# Reading a nanobody interface with a thiamine phosphate synthase/TenI domain-containing protein

The target, a thiamine phosphate synthase/TenI domain-containing protein from Actinomycetota: MAPRLLVLTDRSQLPPGRSLVEQVSRCVDADARWVLLRERALPTPERTRLASELARLLHPVGGRLLVAAPDLGPGADGLHLRATDPPWTGRPLVVGRSVHDEAELRAAVAQGCDYVTLSPYAATASKPGYGPALGPAGLRRVLDAAPPDGTRVLALGGISPRNAAEAVAAGAHGVAVMGEVMRAGDPGSVIRDLLAALG

The starting nanobody: QVQLQESGGGLVQAGGSLRLSCAASGTDFIFDFMGWYRQAPGKERELVAGIDRLGITNYADSVKSRFTISRDNAKNTVYLQMNSLKPEDTAVYYCAAENLSLGDYEYWGQGTQVTVSS

The predicted pose of the binder on its target:
């Protein structure tokens, strides 16, 4: 099983006075169902408590909580690995991985990942030292070079309601979103627009 | 091209101290997360200490109170002060940095050996 819309957390981008739990609650109220808790800088006890709070929002509505490695135990429904993390071991979970080109995608497919995030899709504010955004042509090129087989590909990087349908038309299974949702004063509106764009 | 370069590793007696540094080059952006990981032979890589853009820190239990992470954004450098070193701290130490603005991009250094003798 793999998400079509995955919401990534980033506490540092929240509007003033907004907690992460409240931001995600508003996303869930707007029918977001898959959330990836990142927040690697949080101490483990705090990160675990946050994961429990998010799971309590998601599980009653059939949602899933994924966690960025390391695993936080049975309360998490899945694990998301960085491109360079070793292959997953342990209990059965939904397993995803960050990838950035065809070689990394090929490796993730060979490892049997349920999904990947493929980034960067769209240009954001330009930053020195980055390679160019993939765009629909780049996404198509990567997928042609490294067919995803049973692994679902989510476009990530600069995703918004304006380009989500484009990414799917280019061959993505769905999209992953972070800043557009985390920075929003009304994240529910953004989630509804994303879901409409994904159809 | 973003590169991370670790320095400050070496051989030290138990109870001693070392200070690791990791300088980033090829960019002028501020990383959202910087951290130190270590890997001993036959073991999995583990997070030792991390620090985010807001200065929030996280430490592995095994190094808590003995190690201190800090960052100097003007020098684009992260530091790990390691005190009261034990033989079990022996490992290759890797610097890592993340930029969330372009998705989930991560950068790794080549690693620096820390060896703590009894």

The site is largely made of loops. It includes the target's basic Arg11, Arg38, Arg40, Arg82 and Lys127, with surfaces for packing at Ala41, Leu42, His100, Tyr130 and Met178. Numbering is sequential along each chain, rather than by an antibody scheme, and every change is to the binder. All structures and outcomes here are computed predictions, not laboratory measurements.

## Round 1

Changing Phe29 to Leu, Phe33 to Leu and Glu98 to Lys makes binding far less likely, by the model, and no reliable pose emerges. The two rings had rested on the target's Tyr130 and its Arg40 and Ala41, respectively. Glu98 had formed salt bridges with target Arg38, Arg40 and Arg82, so repulsion of the lysine is a plausible cause.

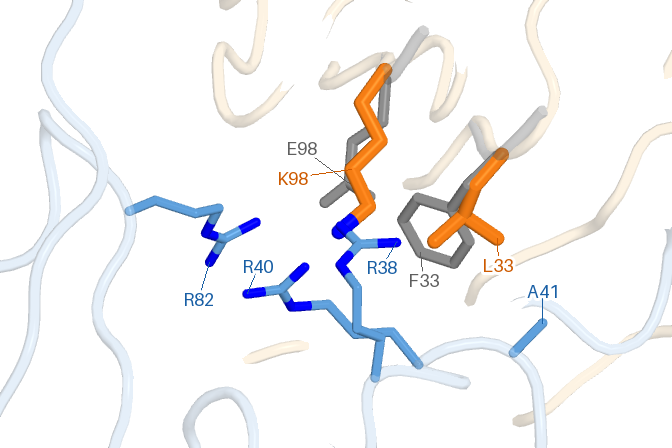
Glu98 to Lys and Phe33 to Leu, overlaid on the earlier pose, with old side chains gray, new ones orange and target Arg38, Arg40, Ala41 and Arg82 blue. The close-ups each come from a single predicted structure, whose polar contacts are dashed; some don't hold up in repeat predictions, and the text doesn't count them.

## Round 2

Gly26 to Arg, Phe29 to Asn and Ser101 to Gln leave predicted binding about the same, and are not kept. Position 29 loses its packing on target Tyr130, while binder Leu102 gains contact with target Pro120. The other two positions contribute little before or after. The Phe29 ring seems dispensable here.

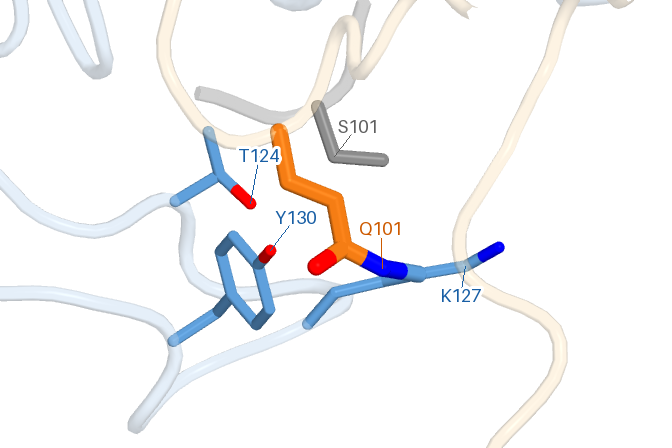
Ser101 to Gln, with target Thr124, Lys127 and Tyr130.

## Round 3

Phe33 to Trp, Asn58 to Tyr and Asp104 to Tyr give a far poorer predicted binder that the model cannot place with confidence. Asn58 had hydrogen-bonded to the target backbone at Arg40 and Leu42, and Asp104 had paired with target Arg38 and Ser98. All three replacements are bulkier, so crowding may contribute.

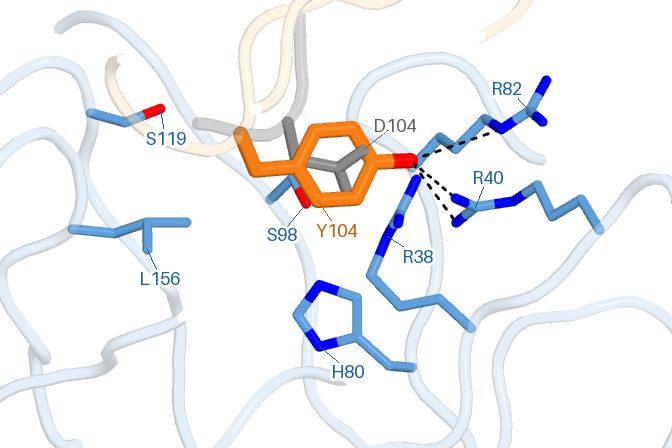
Asp104 to Tyr, with target Arg38, Arg40, His80, Arg82 and Ser98.

## Round 4

With Glu98 to Gln and Gly103 to Tyr, predicted binding is much weaker and the pose uncertain. Glutamine keeps glutamate's shape but lacks the charge that suits the target's arginines. Tyrosine also adds a ring where glycine just brushed target Ser119, Leu156 and Gly157. Either could be responsible.

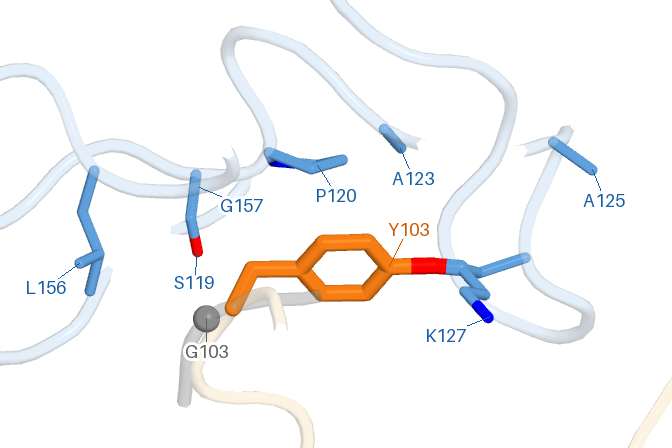
Gly103 to Tyr, with target Ser119, Leu156 and Gly157.

## Round 5

Asn99 to Lys, Gly103 to Leu and Glu106 to Trp make the nanobody far less likely to bind, by the model, leaving no dependable pose. Of these CDR3 residues, Glu106 had done most, bridging to target Arg82 and hydrogen-bonding with Ala83 and Thr84. Tryptophan cannot reproduce that network, which may explain the loss.

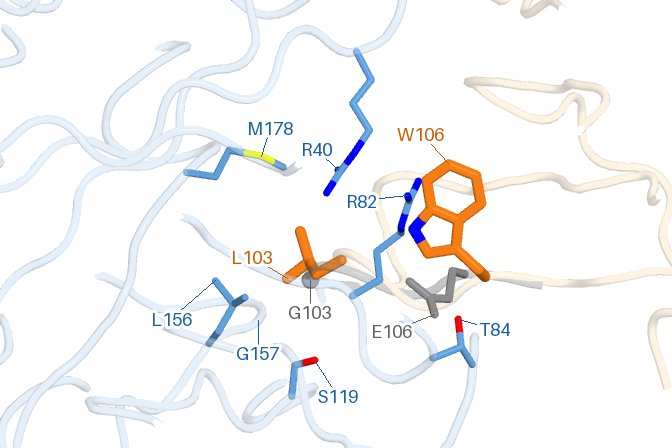
Glu106 to Trp and Gly103 to Leu, with target Arg82, Thr84, Ser119 and Leu156.

## Round 6

Leu100 to Phe and Tyr105 to Arg yield a better predicted binder, now the best design so far. Phe100 keeps leucine's partners, target Arg38 and Met178, perhaps offering them a broader surface. Arg105 holds on to target His100 but not Pro120. The binder also loses Arg53's hydrogen bond to target Ser12 and Glu98's bridge to target Arg38, so the contacts do not explain the gain.

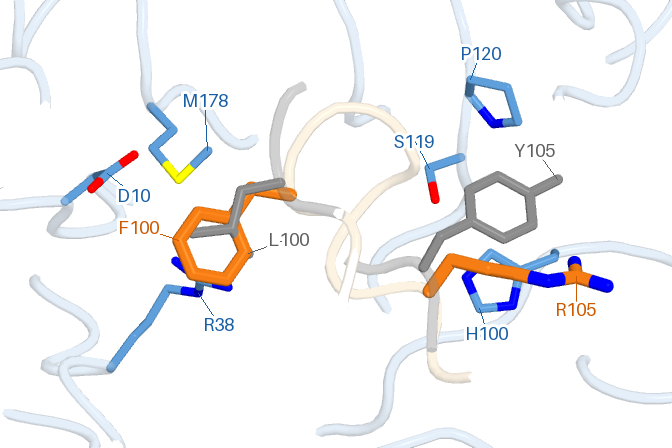
Leu100 to Phe and Tyr105 to Arg, with target Arg38, His100, Pro120 and Met178.

## Round 7

After Thr27 to Asp, Asp28 to Glu and Tyr107 to Phe, the design is predicted to bind more weakly. In CDR1, position 27 trades a hydrogen bond to the backbone of target Pro128 for simple packing, and position 28 still has no steady partner. Phe107 reaches target Tyr130, apparently without making up the difference.

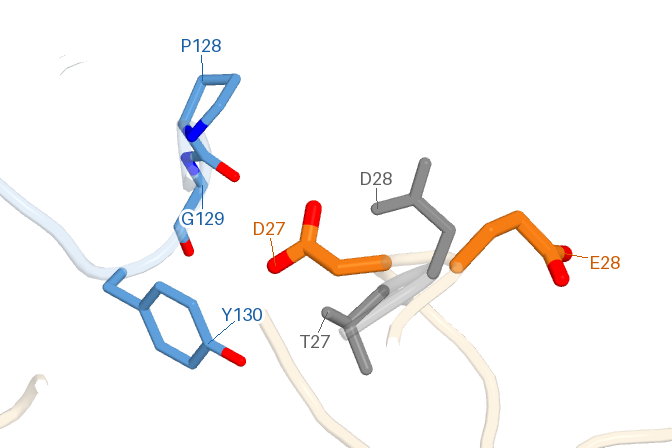
Thr27 to Asp and Asp28 to Glu, with target Pro128, Gly129 and Tyr130.

## Round 8

Leu54 to Glu, Leu102 to Ser and Glu106 to Asp lower the modelled likelihood of binding. Position 54 leaves target Ser12, and position 102 loses target Ser119 and Pro120. The shorter Asp106 no longer packs on target Thr84 or bonds to its backbone. These losses seem to outweigh a new salt bridge from binder Asp32 to target Lys127.

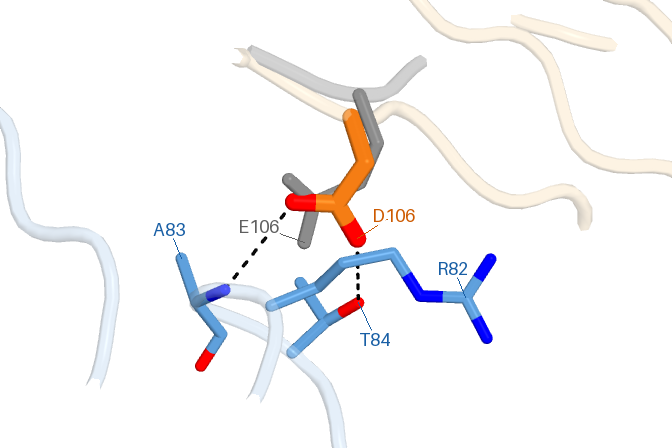
Glu106 to Asp, with target Arg82, Ala83 and Thr84.

## Round 9

Asn58 to Val with Asp104 to Tyr is a poorer predicted binder. Valine still packs on target Ala41, Leu42 and Pro43, but its side chain cannot replace asparagine's hydrogen bonds. Asp104 is only loosely engaged in the best design so far, whereas Tyr104 bonds to target Arg40 and lies against His80, Arg82 and Ser98. Tyrosine can therefore fit, although it removes a negative charge near the arginines.

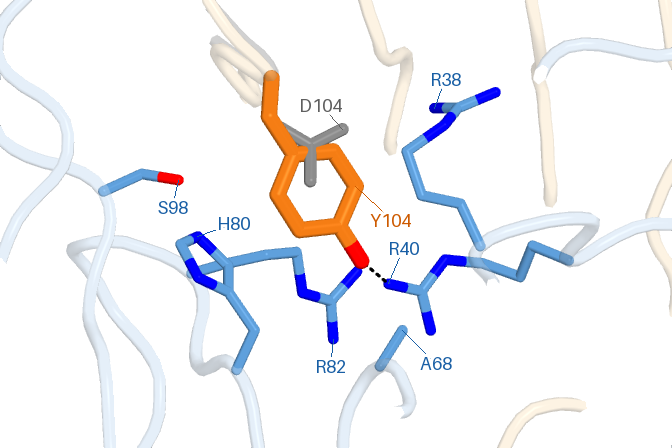
Asp104 to Tyr, with target Arg40, His80, Arg82 and Ser98.

## Round 10

Phe100 to Asp and Arg105 to Leu weaken predicted binding greatly, and no convincing pose remains. The ring had covered target Arg38 and Met178, and Arg105 had leaned on target His100. A small acid may suit that partly nonpolar spot badly, especially with target Asp10 nearby.

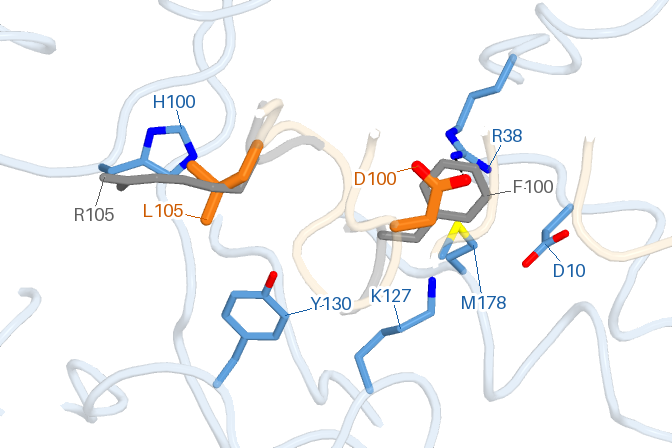
Phe100 to Asp and Arg105 to Leu, with target Asp10, Arg38, His100 and Met178.

## Round 11

Phe100 to Tyr, Leu102 to Asp and Tyr107 to Val make binding less likely, by the model. Tyr100 keeps the ring's contacts and adds target Asp10, while Val107 meets target Tyr130. Asp102 reaches target Lys127 but, like serine earlier, loses Ser119 and Pro120. The repeat suggests that leucine seats this part of CDR3 better.

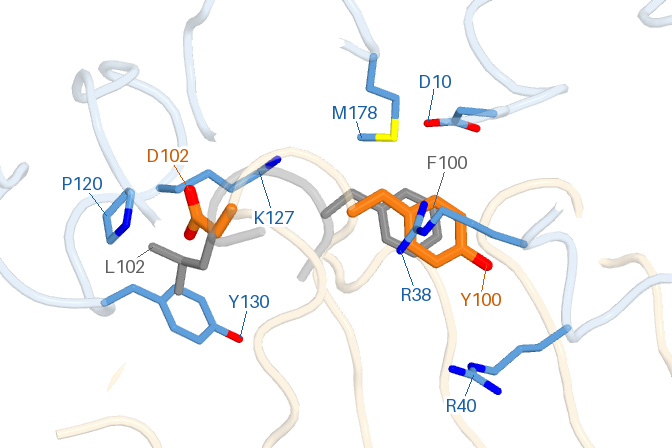
Leu102 to Asp and Phe100 to Tyr, with target Asp10, Arg38, Pro120 and Lys127.

## Round 12

With Thr57 to Ser, Asn99 to Ser and Gly103 to Glu, the nanobody is predicted to bind more tightly, and all three carry forward. Position 57 remains peripheral, and position 99 gives up target Tyr130. Where glycine made only glancing contact, Glu103 packs on target Pro120 and Tyr130 and forms backbone hydrogen bonds with target His100 and Ser119. This anchoring is the likeliest source of the gain, and it shows that a long side chain can fit here.

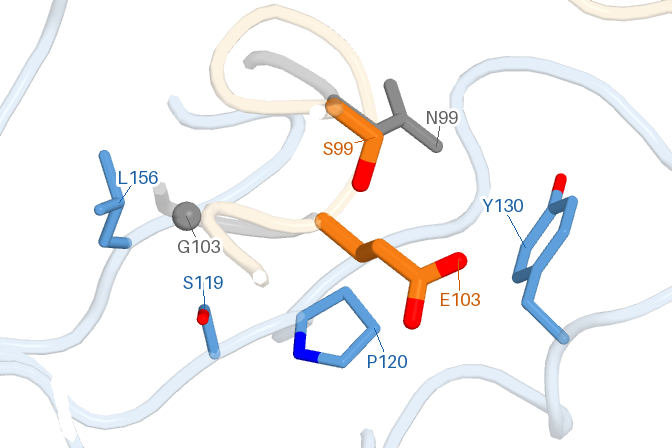
Gly103 to Glu and Asn99 to Ser, with target Ser119, Pro120 and Tyr130.

## Round 13

Gly26 to Asp and Phe100 to Ile make little difference to predicted binding, and are set aside. The pose shifts: Ile100 leaves target Arg38 and Met178, and Glu103 loses both backbone hydrogen bonds. New contacts may compensate, including salt bridging from Asp26 to target Lys127 and a backbone bond from binder Ser101 to target Thr124.

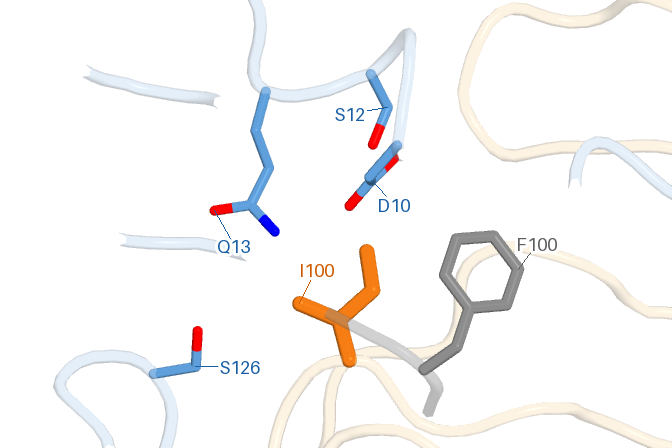
Phe100 to Ile, with the old binder overlaid on the new pose, beside target Asp10, Ser12, Gln13 and Ser126.

## Round 14

Ile56 to Thr, Ser57 to Thr and Asn58 to Phe raise the modelled likelihood of binding, giving the new best design so far. In CDR2, Thr56 adds target Ala41 to its Leu42 contact, and the restored Thr57 stays marginal. Position 58 gives up target Leu42 and Pro43 but now pairs backbone to backbone with Ala41, while binder Leu54 gains target Arg11. The loop may simply sit better as a whole.

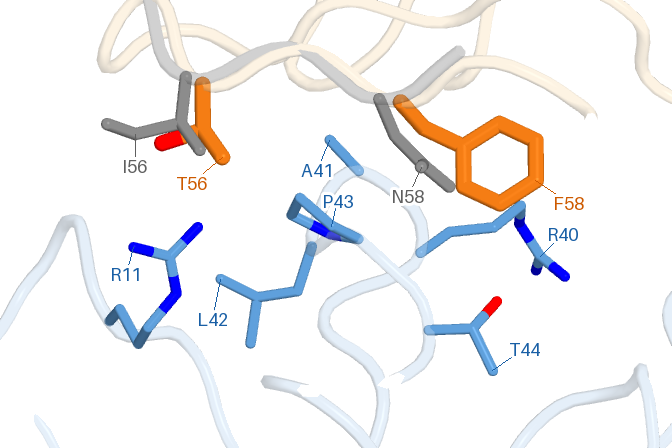
Asn58 to Phe and Ile56 to Thr, with target Arg11, Ala41, Leu42 and Pro43.

## Round 15

Leu54 to Pro and Ser101 to Tyr produce a much poorer predicted binder with no trustworthy pose. Leu54 had lain against target Arg11 and Ser12, and proline may distort its loop. Tyrosine could also crowd target Gln13, Thr124 and Met178, which serine only skimmed.

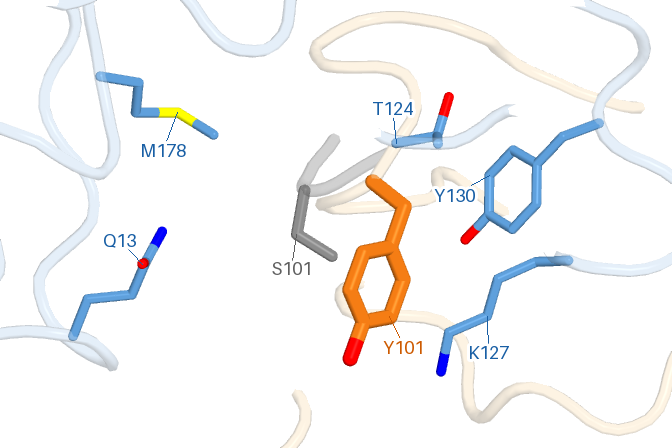
Ser101 to Tyr, with target Gln13, Thr124 and Met178.

## Round 16

Phe33 to Trp, Leu54 to Phe and Phe58 to Asp leave the design far less likely to bind, by the model, and its pose unresolved. Positions 33 and 58 had both packed on target Ala41, and position 54 on target Arg11 and Ser12. Trp33 also appeared in round 3, hinting at limited room, though it is never tried alone.

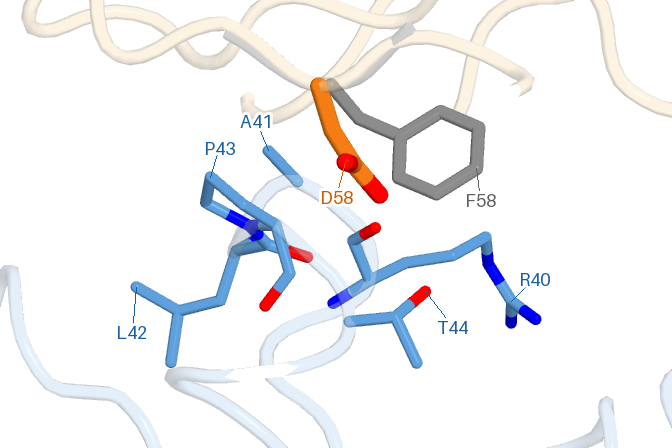
Phe58 to Asp, overlaid on the earlier pose, with target Arg40, Ala41, Leu42 and Pro43.

## What this target wants from a binder

The best design overall comes from round 14 and is a far better predicted binder than the start, with a confidently modelled interface. It carries Thr56, Phe58, Ser99, Phe100, Glu103 and Arg105.

Its sequence: QVQLQESGGGLVQAGGSLRLSCAASGTDFIFDFMGWYRQAPGKERELVAGIDRLGTTFYADSVKSRFTISRDNAKNTVYLQMNSLKPEDTAVYYCAAESFSLEDREYWGQGTQVTVSS

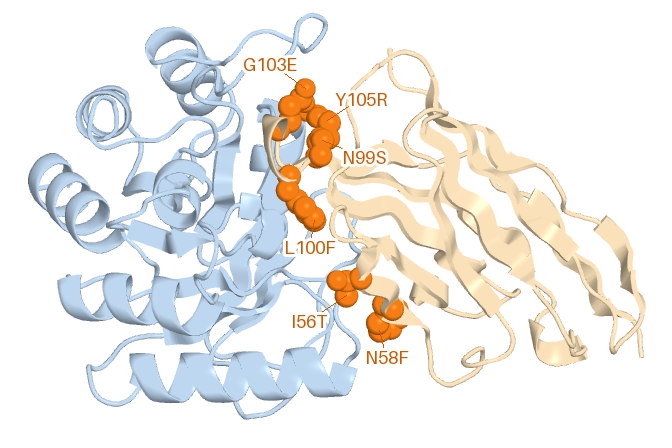
The final complex, with the target pale blue, the binder pale orange and side chains that differ from the start as orange spheres.

The predictions favor acids facing the target's arginines: binder Glu98 at Arg40 and Arg82, Asp52 at Arg11, and a full-length Glu106 reaching Arg82, Ala83 and Thr84. Binder Glu103 and Asp104 hold CDR3 against target His100, Ser119 and Ser98, with binder Arg105 alongside. Framework Tyr37 and Trp108 add hydrogen bonds to target Arg82 and Thr84.

For packing, they favor binder Phe33, Thr56 and Phe58 around target Ala41, Phe100 on target Arg38, Leu54 by target Arg11 and Ser12, and Leu102 on target Tyr130.

They disfavor removing the charge at binder position 98 or 106, putting small polar residues at 102, placing aspartate at 58 or 100, and enlarging 33 to tryptophan. Because changes always came in groups, each of these preferences remains an inference.